Researcher: The target is a plasmid stabilization protein from Phyllobacteriaceae, possibly just one domain of it: MKIRLTKAAIRDLREAQTHIAADSEEAARQLVLRLDRAITLPGEKPTIGRPTSEKAIREWSVPGLPFLIPYRIADDAVEIIRLFHTSRMRPPHWL

The starting binder is a 119-residue nanobody: QVQLQESGGGLVQAGGSLRLSCAASGITSDFPTMAWYRQTPGKQRERIAIINFIGSTYYVDSVKGRFTISRDDAKNTMYLQMNSLIPEDTAVYYCNLINRRYRGDEQFWGRGTQVTVSS

Backbone model:
């Protein structure tokens, strides 16, 4: 399936990149590459994430990275809603 | 299937400018990672500029400050603005698109466009 990112997901990535780049530009670049690869898995396996209380939203914990990816299937695409850092307190709703 | 078509190459005098375009079709994500490579005869292709899926850009030292990569997502088109050209920039320029896969990458290439910088 095609992969789409919401504006919020893009902001999450840019914020993560900026925070890490303050210490290391190379580490920030590598994180973004790893996340770019990671978001492809829900597109290949749309049921990989666990269901949530929000209709049609699933969550996938990225192996080896401290990120949780809420996503949904809409219009023949997988929409990446957030790239949420797991050290933060989860919001009660993704949307 | 992903297809890439370069345009904008040609002959230019040293100190001049060119703008290359790469039109992409068949893209499977909204914001693919794309790059410009160049190749001179007898050498391996060199990646000179890259724009990633969130819009961050990176350049090799030999083109920093002279070349600018950009992307128009509405047109699925990537650009390379090439300023202050020198004869050493003479090469075939290739558009590259990286289709990230969870277990490996798939790359797509354009046919290339010749840039010739005369002294």
């Amino acid at each position: 399936m095609k992969i789409r990112l919401t504006k919020a997901a893009i902001r999450d990535l840019r914020e993560a990149q900026t925070h890490i780049a303050a210490d290391s530009e190379e580490a920030a670049r590598q994180l973004v590459l790893r996340l770019d690869r990671a978001i492809t898995l829900p597109g290949e396996k749309p049921t990989i994430g666990r269901p949530t209380s929000e209709k049609a939203i699933r969550e996938w914990s990225v192996p080896g990275l401290p990120f949780l990816i809420p996503y949904r299937i809409a219009d023949d695409a997988v929409e990446i809603i957030r790239l949420f850092h797991t050290s933060r307190m989860r919001p009660p709703h993704w949307l | 299937q992903v297809q890439l078509q370069e345009s904008g190459g040609g002959l230019v005098q040293a100190g001049g400018s060119l703008r290359l375009s790469c039109a992409a079709s068949g893209i499977t994500s909204d914001f693919p990672t794309m790059a410009w490579y160049r190749q001179t005869p007898g050498k391996q292709r060199e990646r000179i500029a890259i724009i990633n899926f969130i819009g961050s850009t990176y350049y090799v030292d030999s083109v920093k400050g002279r070349f600018t990569i950009s992307r128009d997502d509405a047109k699925n088109t990537m650009y390379l603005q090439m300023n202050s050209l020198i004869p050493e920039d003479t090469a075939v320029y290739y558009c590259n698109l990286i289709n990230r896969r969870y277990r490996g990458d798939e790359q797509f290439w354009g046919r290339g466009t010749q840039v010739t910088v005369s002294s």

How does it sit?

Modeller: All the structures and binding outcomes here are computed predictions rather than measurements, and numbering is sequential along each chain. The nanobody's three CDR loops lie across a mostly helical surface. In CDR1, D30 rests on target strand residue R4, and T33 hydrogen-bonds to target D36. In CDR2, F53 and I54 cover a hydrophobic patch around target L13 and V32. In CDR3, R100 and D105 form salt bridges with target D36 and R37 respectively, while Y102 lies against target A38, L41 and W60.

Researcher: What does D30N+Y58R do?

Modeller: Predicted affinity increases, and this mutant becomes the parent, the design to beat. N30 still rests on target R4 and adds a hydrogen bond to the backbone of target L5, which an amide can donate and a carboxylate cannot. R58, in CDR2, lies against target R29 as the tyrosine did, despite their like charges. The new bond may explain the gain, but the substitutions came together.

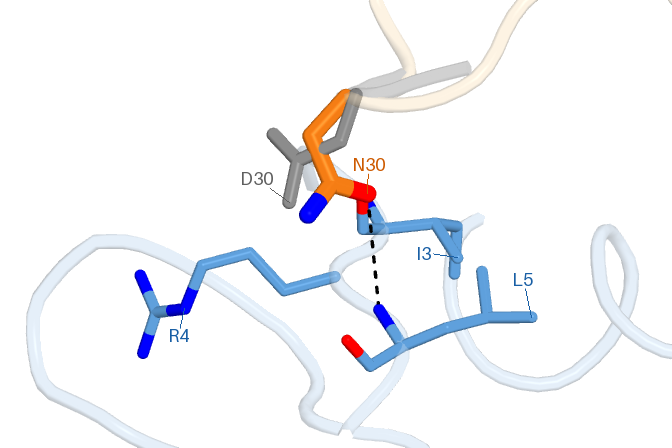
D30N beside target I3, R4 and L5, with the old side chain gray, the new one orange and target residues blue. The close-ups each come from a single predicted structure, whose polar contacts are dashed; the text counts only contacts that most of the models share.

Researcher: And N30D+R100Y on that parent?

Modeller: It is predicted to be very harmful. In the parent, N30 bonds to the backbone of target L5 and R100 pairs with target D36. Neither replacement could make the same interaction, but the mutant has no reliable docked position, so the blame cannot be apportioned.

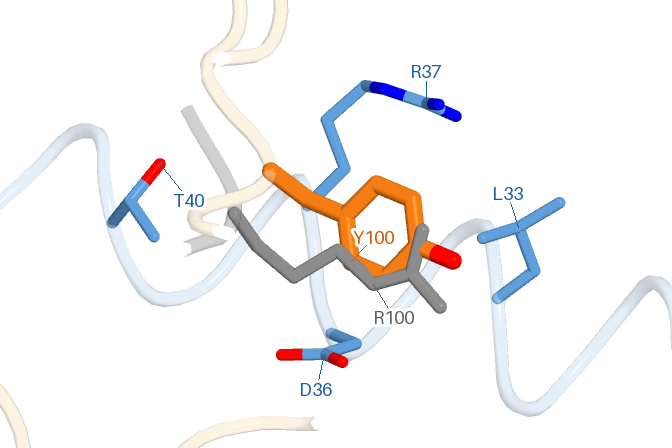
R100Y with target L33, D36, R37 and T40.

Researcher: How about R101I+Y102D, both in CDR3?

Modeller: Predicted affinity decreases, and the nanobody docks differently. R101 only grazed the target, and I101 finds no lasting contact. Y102 lay against target A38 and L41, with backbone hydrogen bonds to target T40 and E44, whereas D102 ends up near the like-charged target E15. Trading a ring for a small acid probably suits that nonpolar spot poorly.

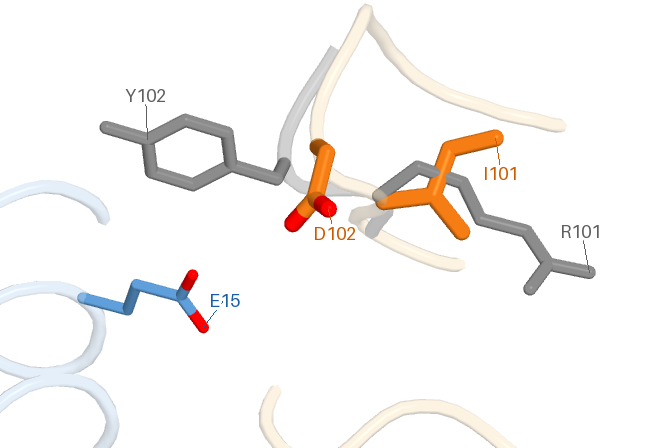
Y102D and R101I with target E15, the old binder overlaid on the new pose.

Researcher: What happens with F31H in CDR1?

Modeller: Predicted affinity increases greatly, so this is the new parent. Histidine sits against target L5 and I10 just as phenylalanine did, and binder I54 gains contact with target Q17. The smaller, more polar ring may let the loops settle better, but the contacts don't explain so large a gain.

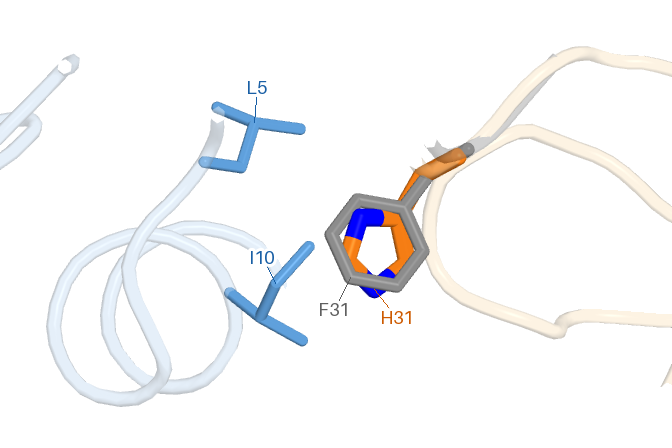
F31H beside target L5 and I10.

Researcher: What about I54V+D105S?

Modeller: That pair is predicted to be harmful. Valine, one carbon shorter, keeps target L13 and R14 but no longer reaches target Q17 or V32. S105 gives up the salt bridge to target R37, although the backbone of binder G104 now bonds to that arginine. Either loss could account for the drop.

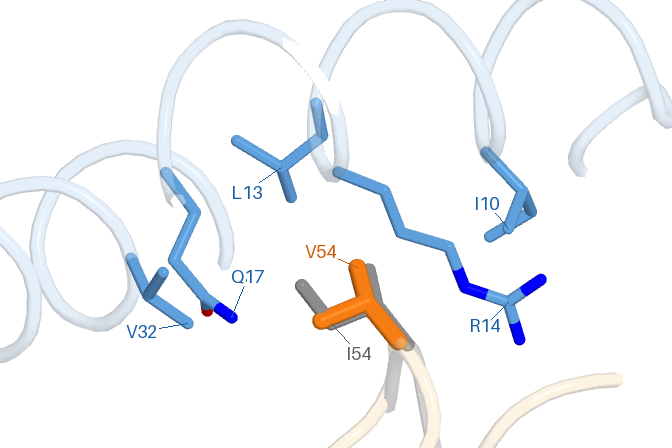
I54V among target I10, L13, R14, Q17 and V32.

Researcher: How does F53Y+G55L fare in CDR2?

Modeller: Predicted affinity decreases sharply. Y53 hydrogen-bonds to target D36 and touches target I10, but loses phenylalanine's contacts with target V32 and I39. L55, like the glycine, only brushes target R14. Meanwhile binder T28 and N30 lose the backbone hydrogen bonds they make with target I3 in the parent. The hydroxyl or the leucine's bulk may shift the binder enough to loosen CDR1.

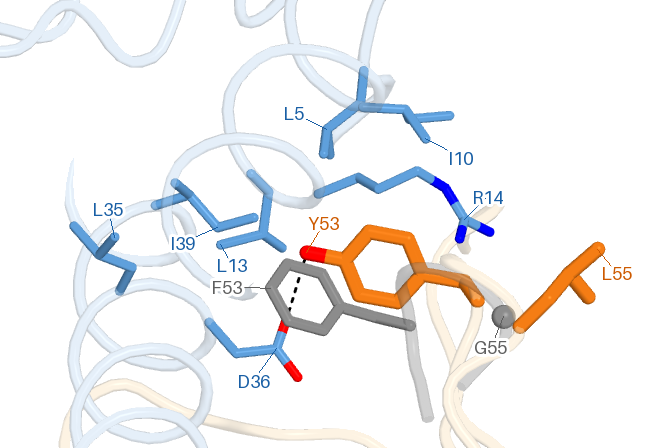
F53Y and G55L with target L5, I10, L13, R14, L35, D36 and I39.

Researcher: And N30M+R101L?

Modeller: This mutant is predicted to be very harmful. M30 keeps its contacts with target I3 and R4, but its side chain cannot donate the bond to target L5, which binder H31 takes over while leaving target I10. R101 forms a salt bridge with target E44 in this parent; L101 offers only a backbone bond to target R37. Both substitutions remove a polar side-chain partner, and either may matter.

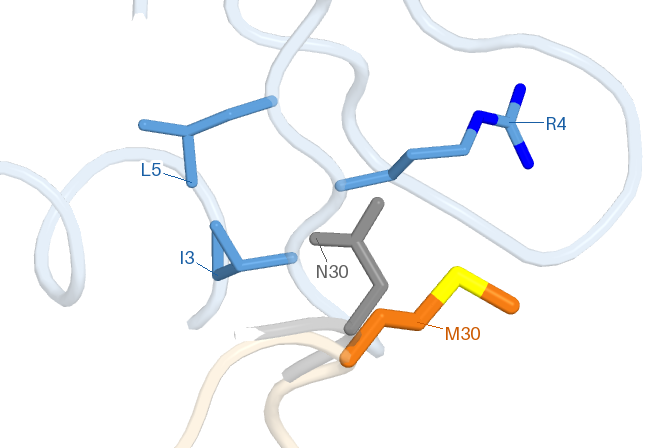
N30M beside target I3, R4 and L5.

Researcher: What does F53H do alone?

Modeller: It decreases predicted affinity. Histidine stays against target V32 and D36, hydrogen-bonding to the latter, but lets go of target L5, L13 and I39. A polar bond at the rim apparently cannot repay the loss of nonpolar packing within this patch.

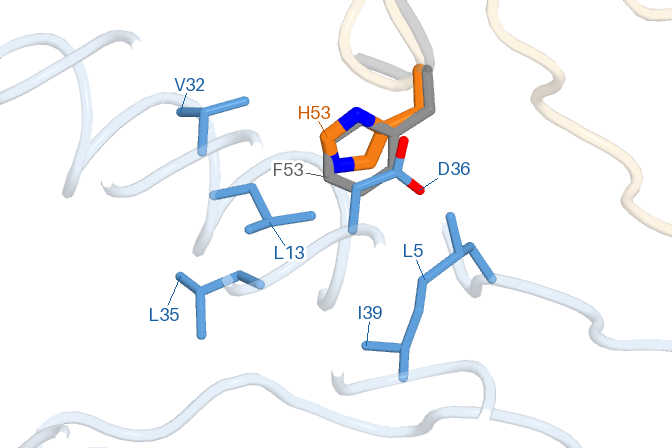
F53H among target L5, L13, V32, L35, D36 and I39.

Researcher: What about N30S+Y102A?

Modeller: The pair is predicted to be harmful. S30 holds on to target I3 and R4 but misses the bond to target L5. A102 retains only target L41, losing the tyrosine's packing on target A38 and W60 and its backbone bonds to target T40 and E44. Both replacements seem too short, though their costs cannot be separated.

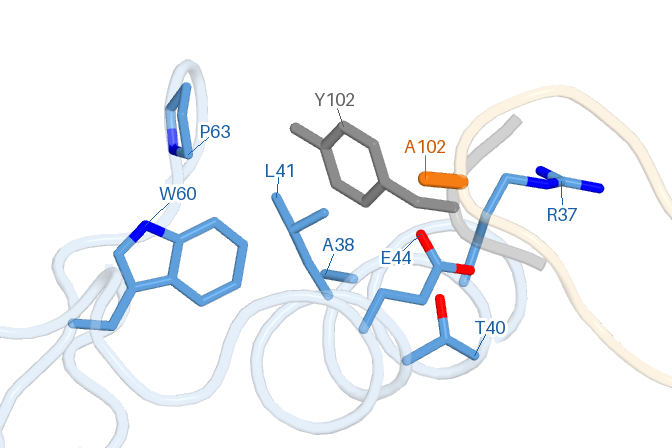
Y102A with target R37, A38, T40, L41, E44, W60 and P63.

Researcher: And S29P in CDR1?

Modeller: Predicted affinity decreases steeply. S29 hardly touches target I3 and P29 has no stable contact, so the damage appears indirect. Binder T28 and N30 both lose their backbone bonds to target I3, and N30 moves from target R4 to K2. Proline restricts the backbone and lacks an amide hydrogen, which probably prevents this stretch from lying along the target strand.

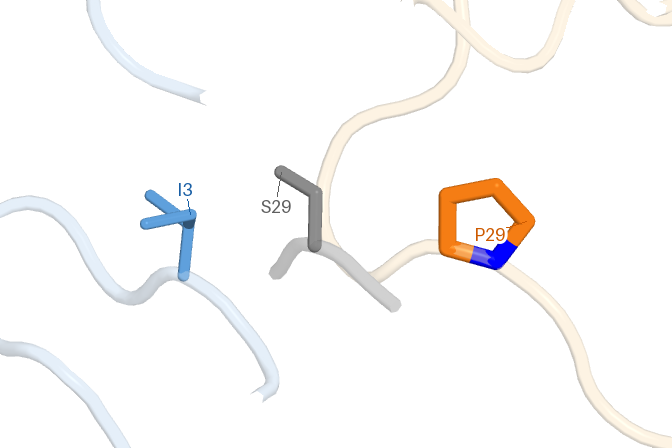
S29P beside target I3.

Researcher: What comes of R100Y+R103S in CDR3?

Modeller: It is predicted to be helpful and becomes the parent. R100 paired with target D36 but also sat near the positive target R37. Y100 removes that repulsion and lies across target L33, D36 and R37. Position 103 has no persistent contact before or after. Binder F53 gains target L35 and L83, and I54 gains target I10, although Y102 loses its backbone bonds to target T40 and E44. The tyrosine is a plausible cause, but it fared badly alongside N30D on an earlier parent, so context seems to matter and R103S may contribute.

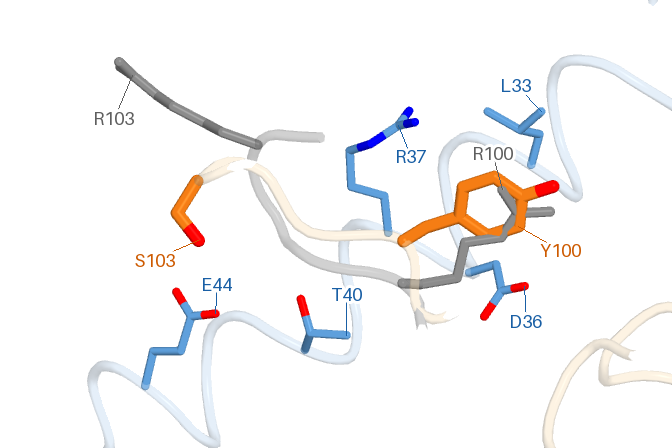
R100Y and R103S with target L33, D36, R37, T40 and E44.

Researcher: How does N30S+T33F do?

Modeller: It is predicted to be severely harmful, and no trustworthy pose emerges. In the parent, N30 bonds to target L5 and T33 to target D36. Serine missed the first bond before, and phenylalanine cannot make the second. The ring may also crowd the interface, but that is conjecture without a pose.

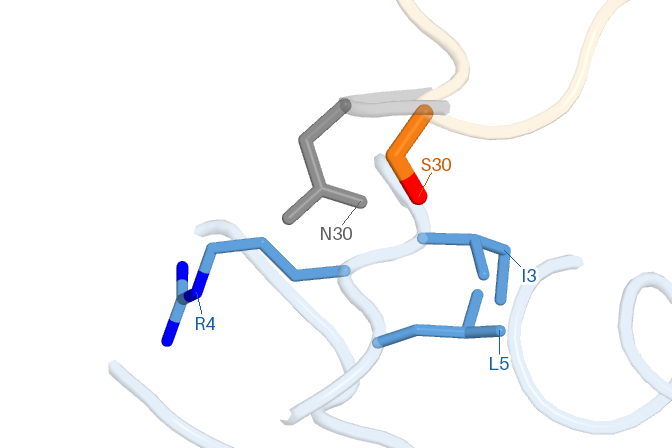
N30S beside target I3, R4 and L5.

Researcher: What about I54T by itself?

Modeller: There is a large decrease in predicted affinity. Threonine keeps target L13, V32 and the backbone bond to target R14, and even hydrogen-bonds to target Q17. However, it loses isoleucine's packing against target I10, R14 and Q17, while binder H31 leaves target L5 and F53 leaves target L83. Together with the valine mutant, this suggests the site needs isoleucine's nonpolar reach.

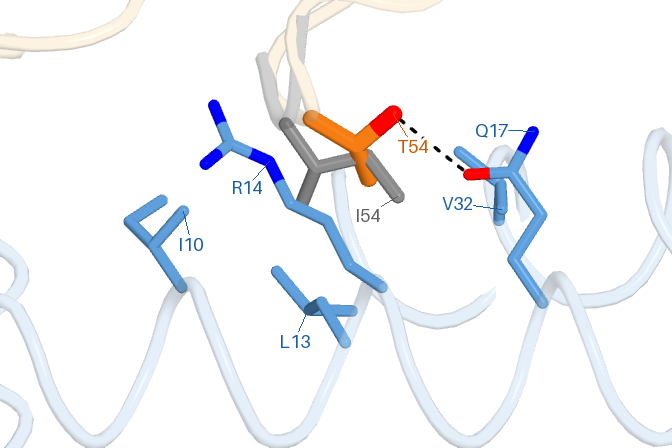
I54T among target I10, L13, R14, Q17 and V32.

Researcher: And H31W+R58Y?

Modeller: Predicted affinity decreases markedly. Y58 escapes the like-charge pairing with target R29, still packs there, and adds target E25 and a hydrogen bond to target Q17. But W31 loses histidine's seat on target L5 and I10, and binder T28 and N30 come away from target I3. Tryptophan is probably too large for that seat, although it is not tested alone.

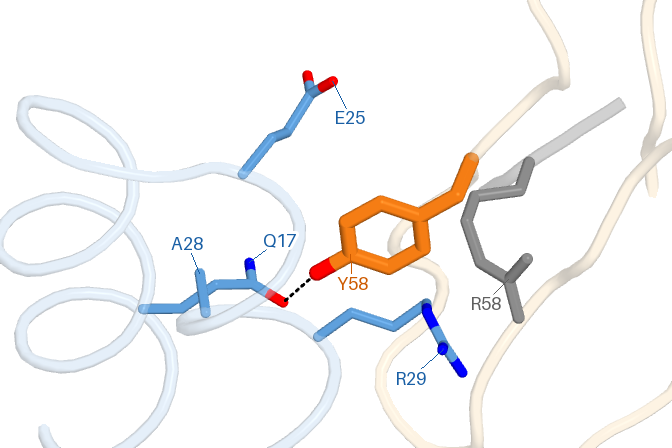
R58Y with target Q17, E25, A28 and R29.

Researcher: What does F53I+S56G do?

Modeller: It is predicted to be harmless, leaving affinity about level, and the parent stays. I53 keeps only target L13 and D36 from phenylalanine's broad footprint. G56 drops serine's hydrogen bond to target Q17, and binder I54 loses target V32. The contacts don't explain why this costs so little. Staying nonpolar at 53 may matter more than being aromatic, or the glycine may compensate.

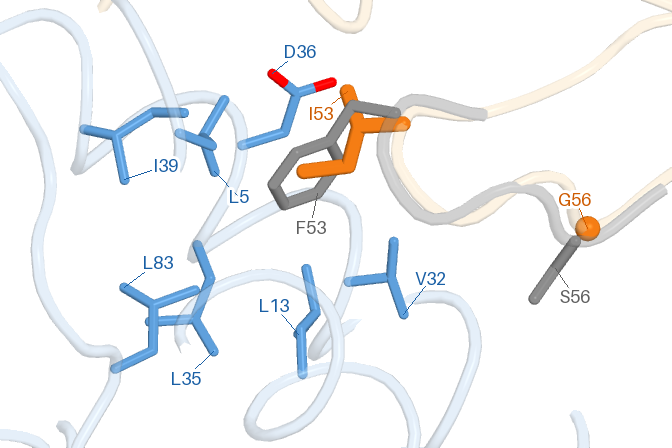
F53I and S56G with target L5, L13, V32, L35, D36, I39 and L83.

Researcher: How about F53D+Y102R?

Modeller: That is predicted to be highly harmful, with no dependable binding mode. In the parent, F53 fills the hydrophobic patch beside target D36, and Y102 lies on target R37, A38 and L41. Each substitution would put a charge on a largely nonpolar surface, next to a like charge, so either could be responsible.

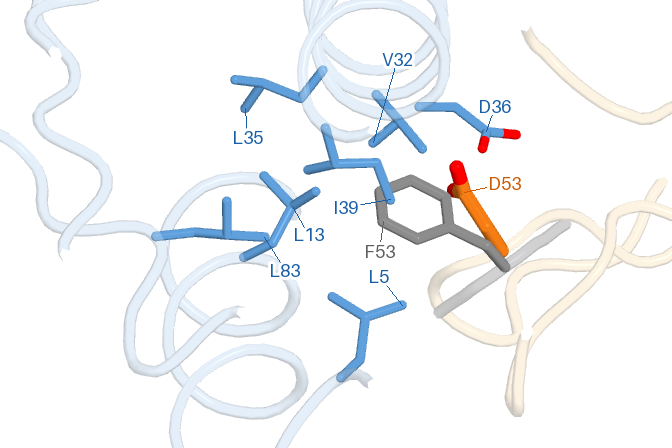
F53D overlaid on the earlier design's pose, with target L5, L13, V32, L35, D36, I39 and L83.

Researcher: And T28I in CDR1?

Modeller: Predicted affinity decreases. T28 made a backbone bond with target I3, whereas I28 merely skims target K2. Binder N30 loses target I3 and R4, and H31 moves from target I10 toward D36 and I39. Isoleucine has the same backbone atoms, so its larger, nonpolar side chain presumably changes how the loop lies.

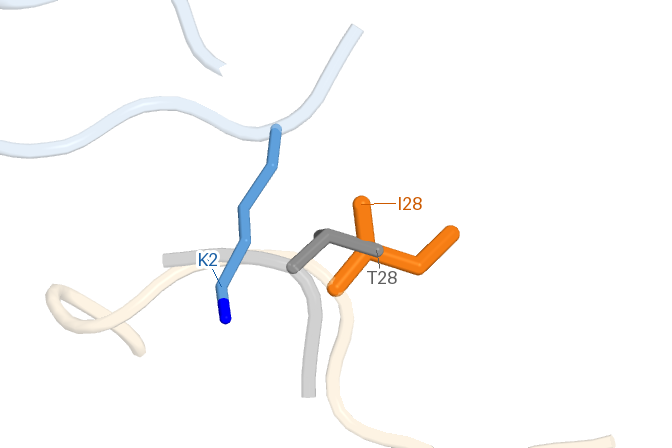
T28I beside target K2.

Researcher: What happens with G55A+R58K?

Modeller: The mutant is predicted to be very harmful. A55 grazes target R14 much as glycine did. K58 remains near the positive target R29 but loses arginine's packing against it, and binder F53 loses target L83. Flat arginine groups can stack where lysine cannot, and the CDR2 turn may need glycine's flexibility, but neither idea is tested separately.

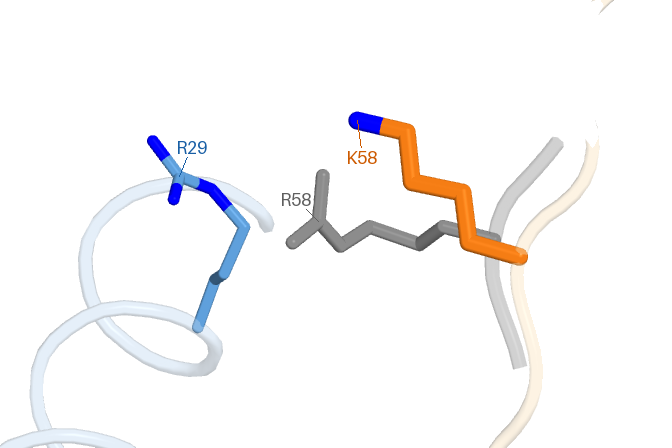
R58K beside target R29.

Researcher: Which design comes out best overall?

Modeller: The one carrying D30N+F31H+Y58R+R100Y+R103S. Its predicted affinity is far above the start's, and its interface is modelled with confidence: QVQLQESGGGLVQAGGSLRLSCAASGITSNHPTMAWYRQTPGKQRERIAIINFIGSTRYVDSVKGRFTISRDDAKNTMYLQMNSLIPEDTAVYYCNLINYRYSGDEQFWGRGTQVTVSS

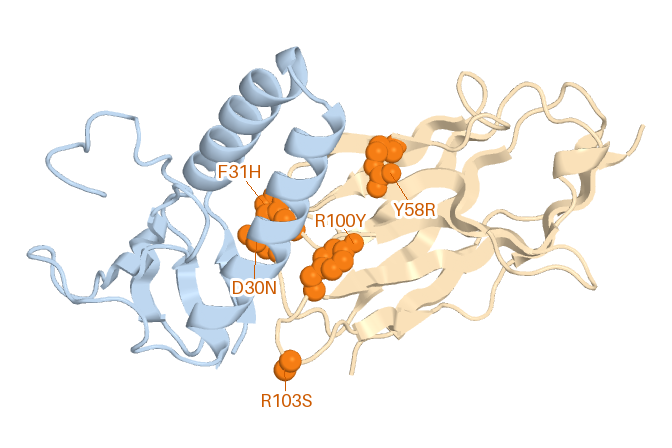
The whole final complex, target pale blue and binder pale orange, with side chains that differ from the start as orange spheres.

Researcher: So what does this target want from a binder?

Modeller: The predictions favor a CDR1 that lies along the target strand, with T28 and N30 bonding backbone to backbone with target I3, asparagine at 30 reaching the backbone of target L5, and histidine at 31 against target L5 and I10. They favor nonpolar side chains on the patch around target L13 and V32: phenylalanine or possibly isoleucine at 53, and isoleucine at 54.

Less certainly, because these positions changed only in pairs, they favor T33 facing target D36, glycine at 55, arginine at 58, tyrosines at 100 and 102 along the helix bearing target R37, and salt bridges from R101 to target E44 and D105 to target R37.

They disfavor proline at 29, isoleucine at 28, a very large ring at 31, and polar or charged residues at 53 and 54. At those two positions, a new hydrogen bond never makes up for lost hydrophobic packing in these predictions.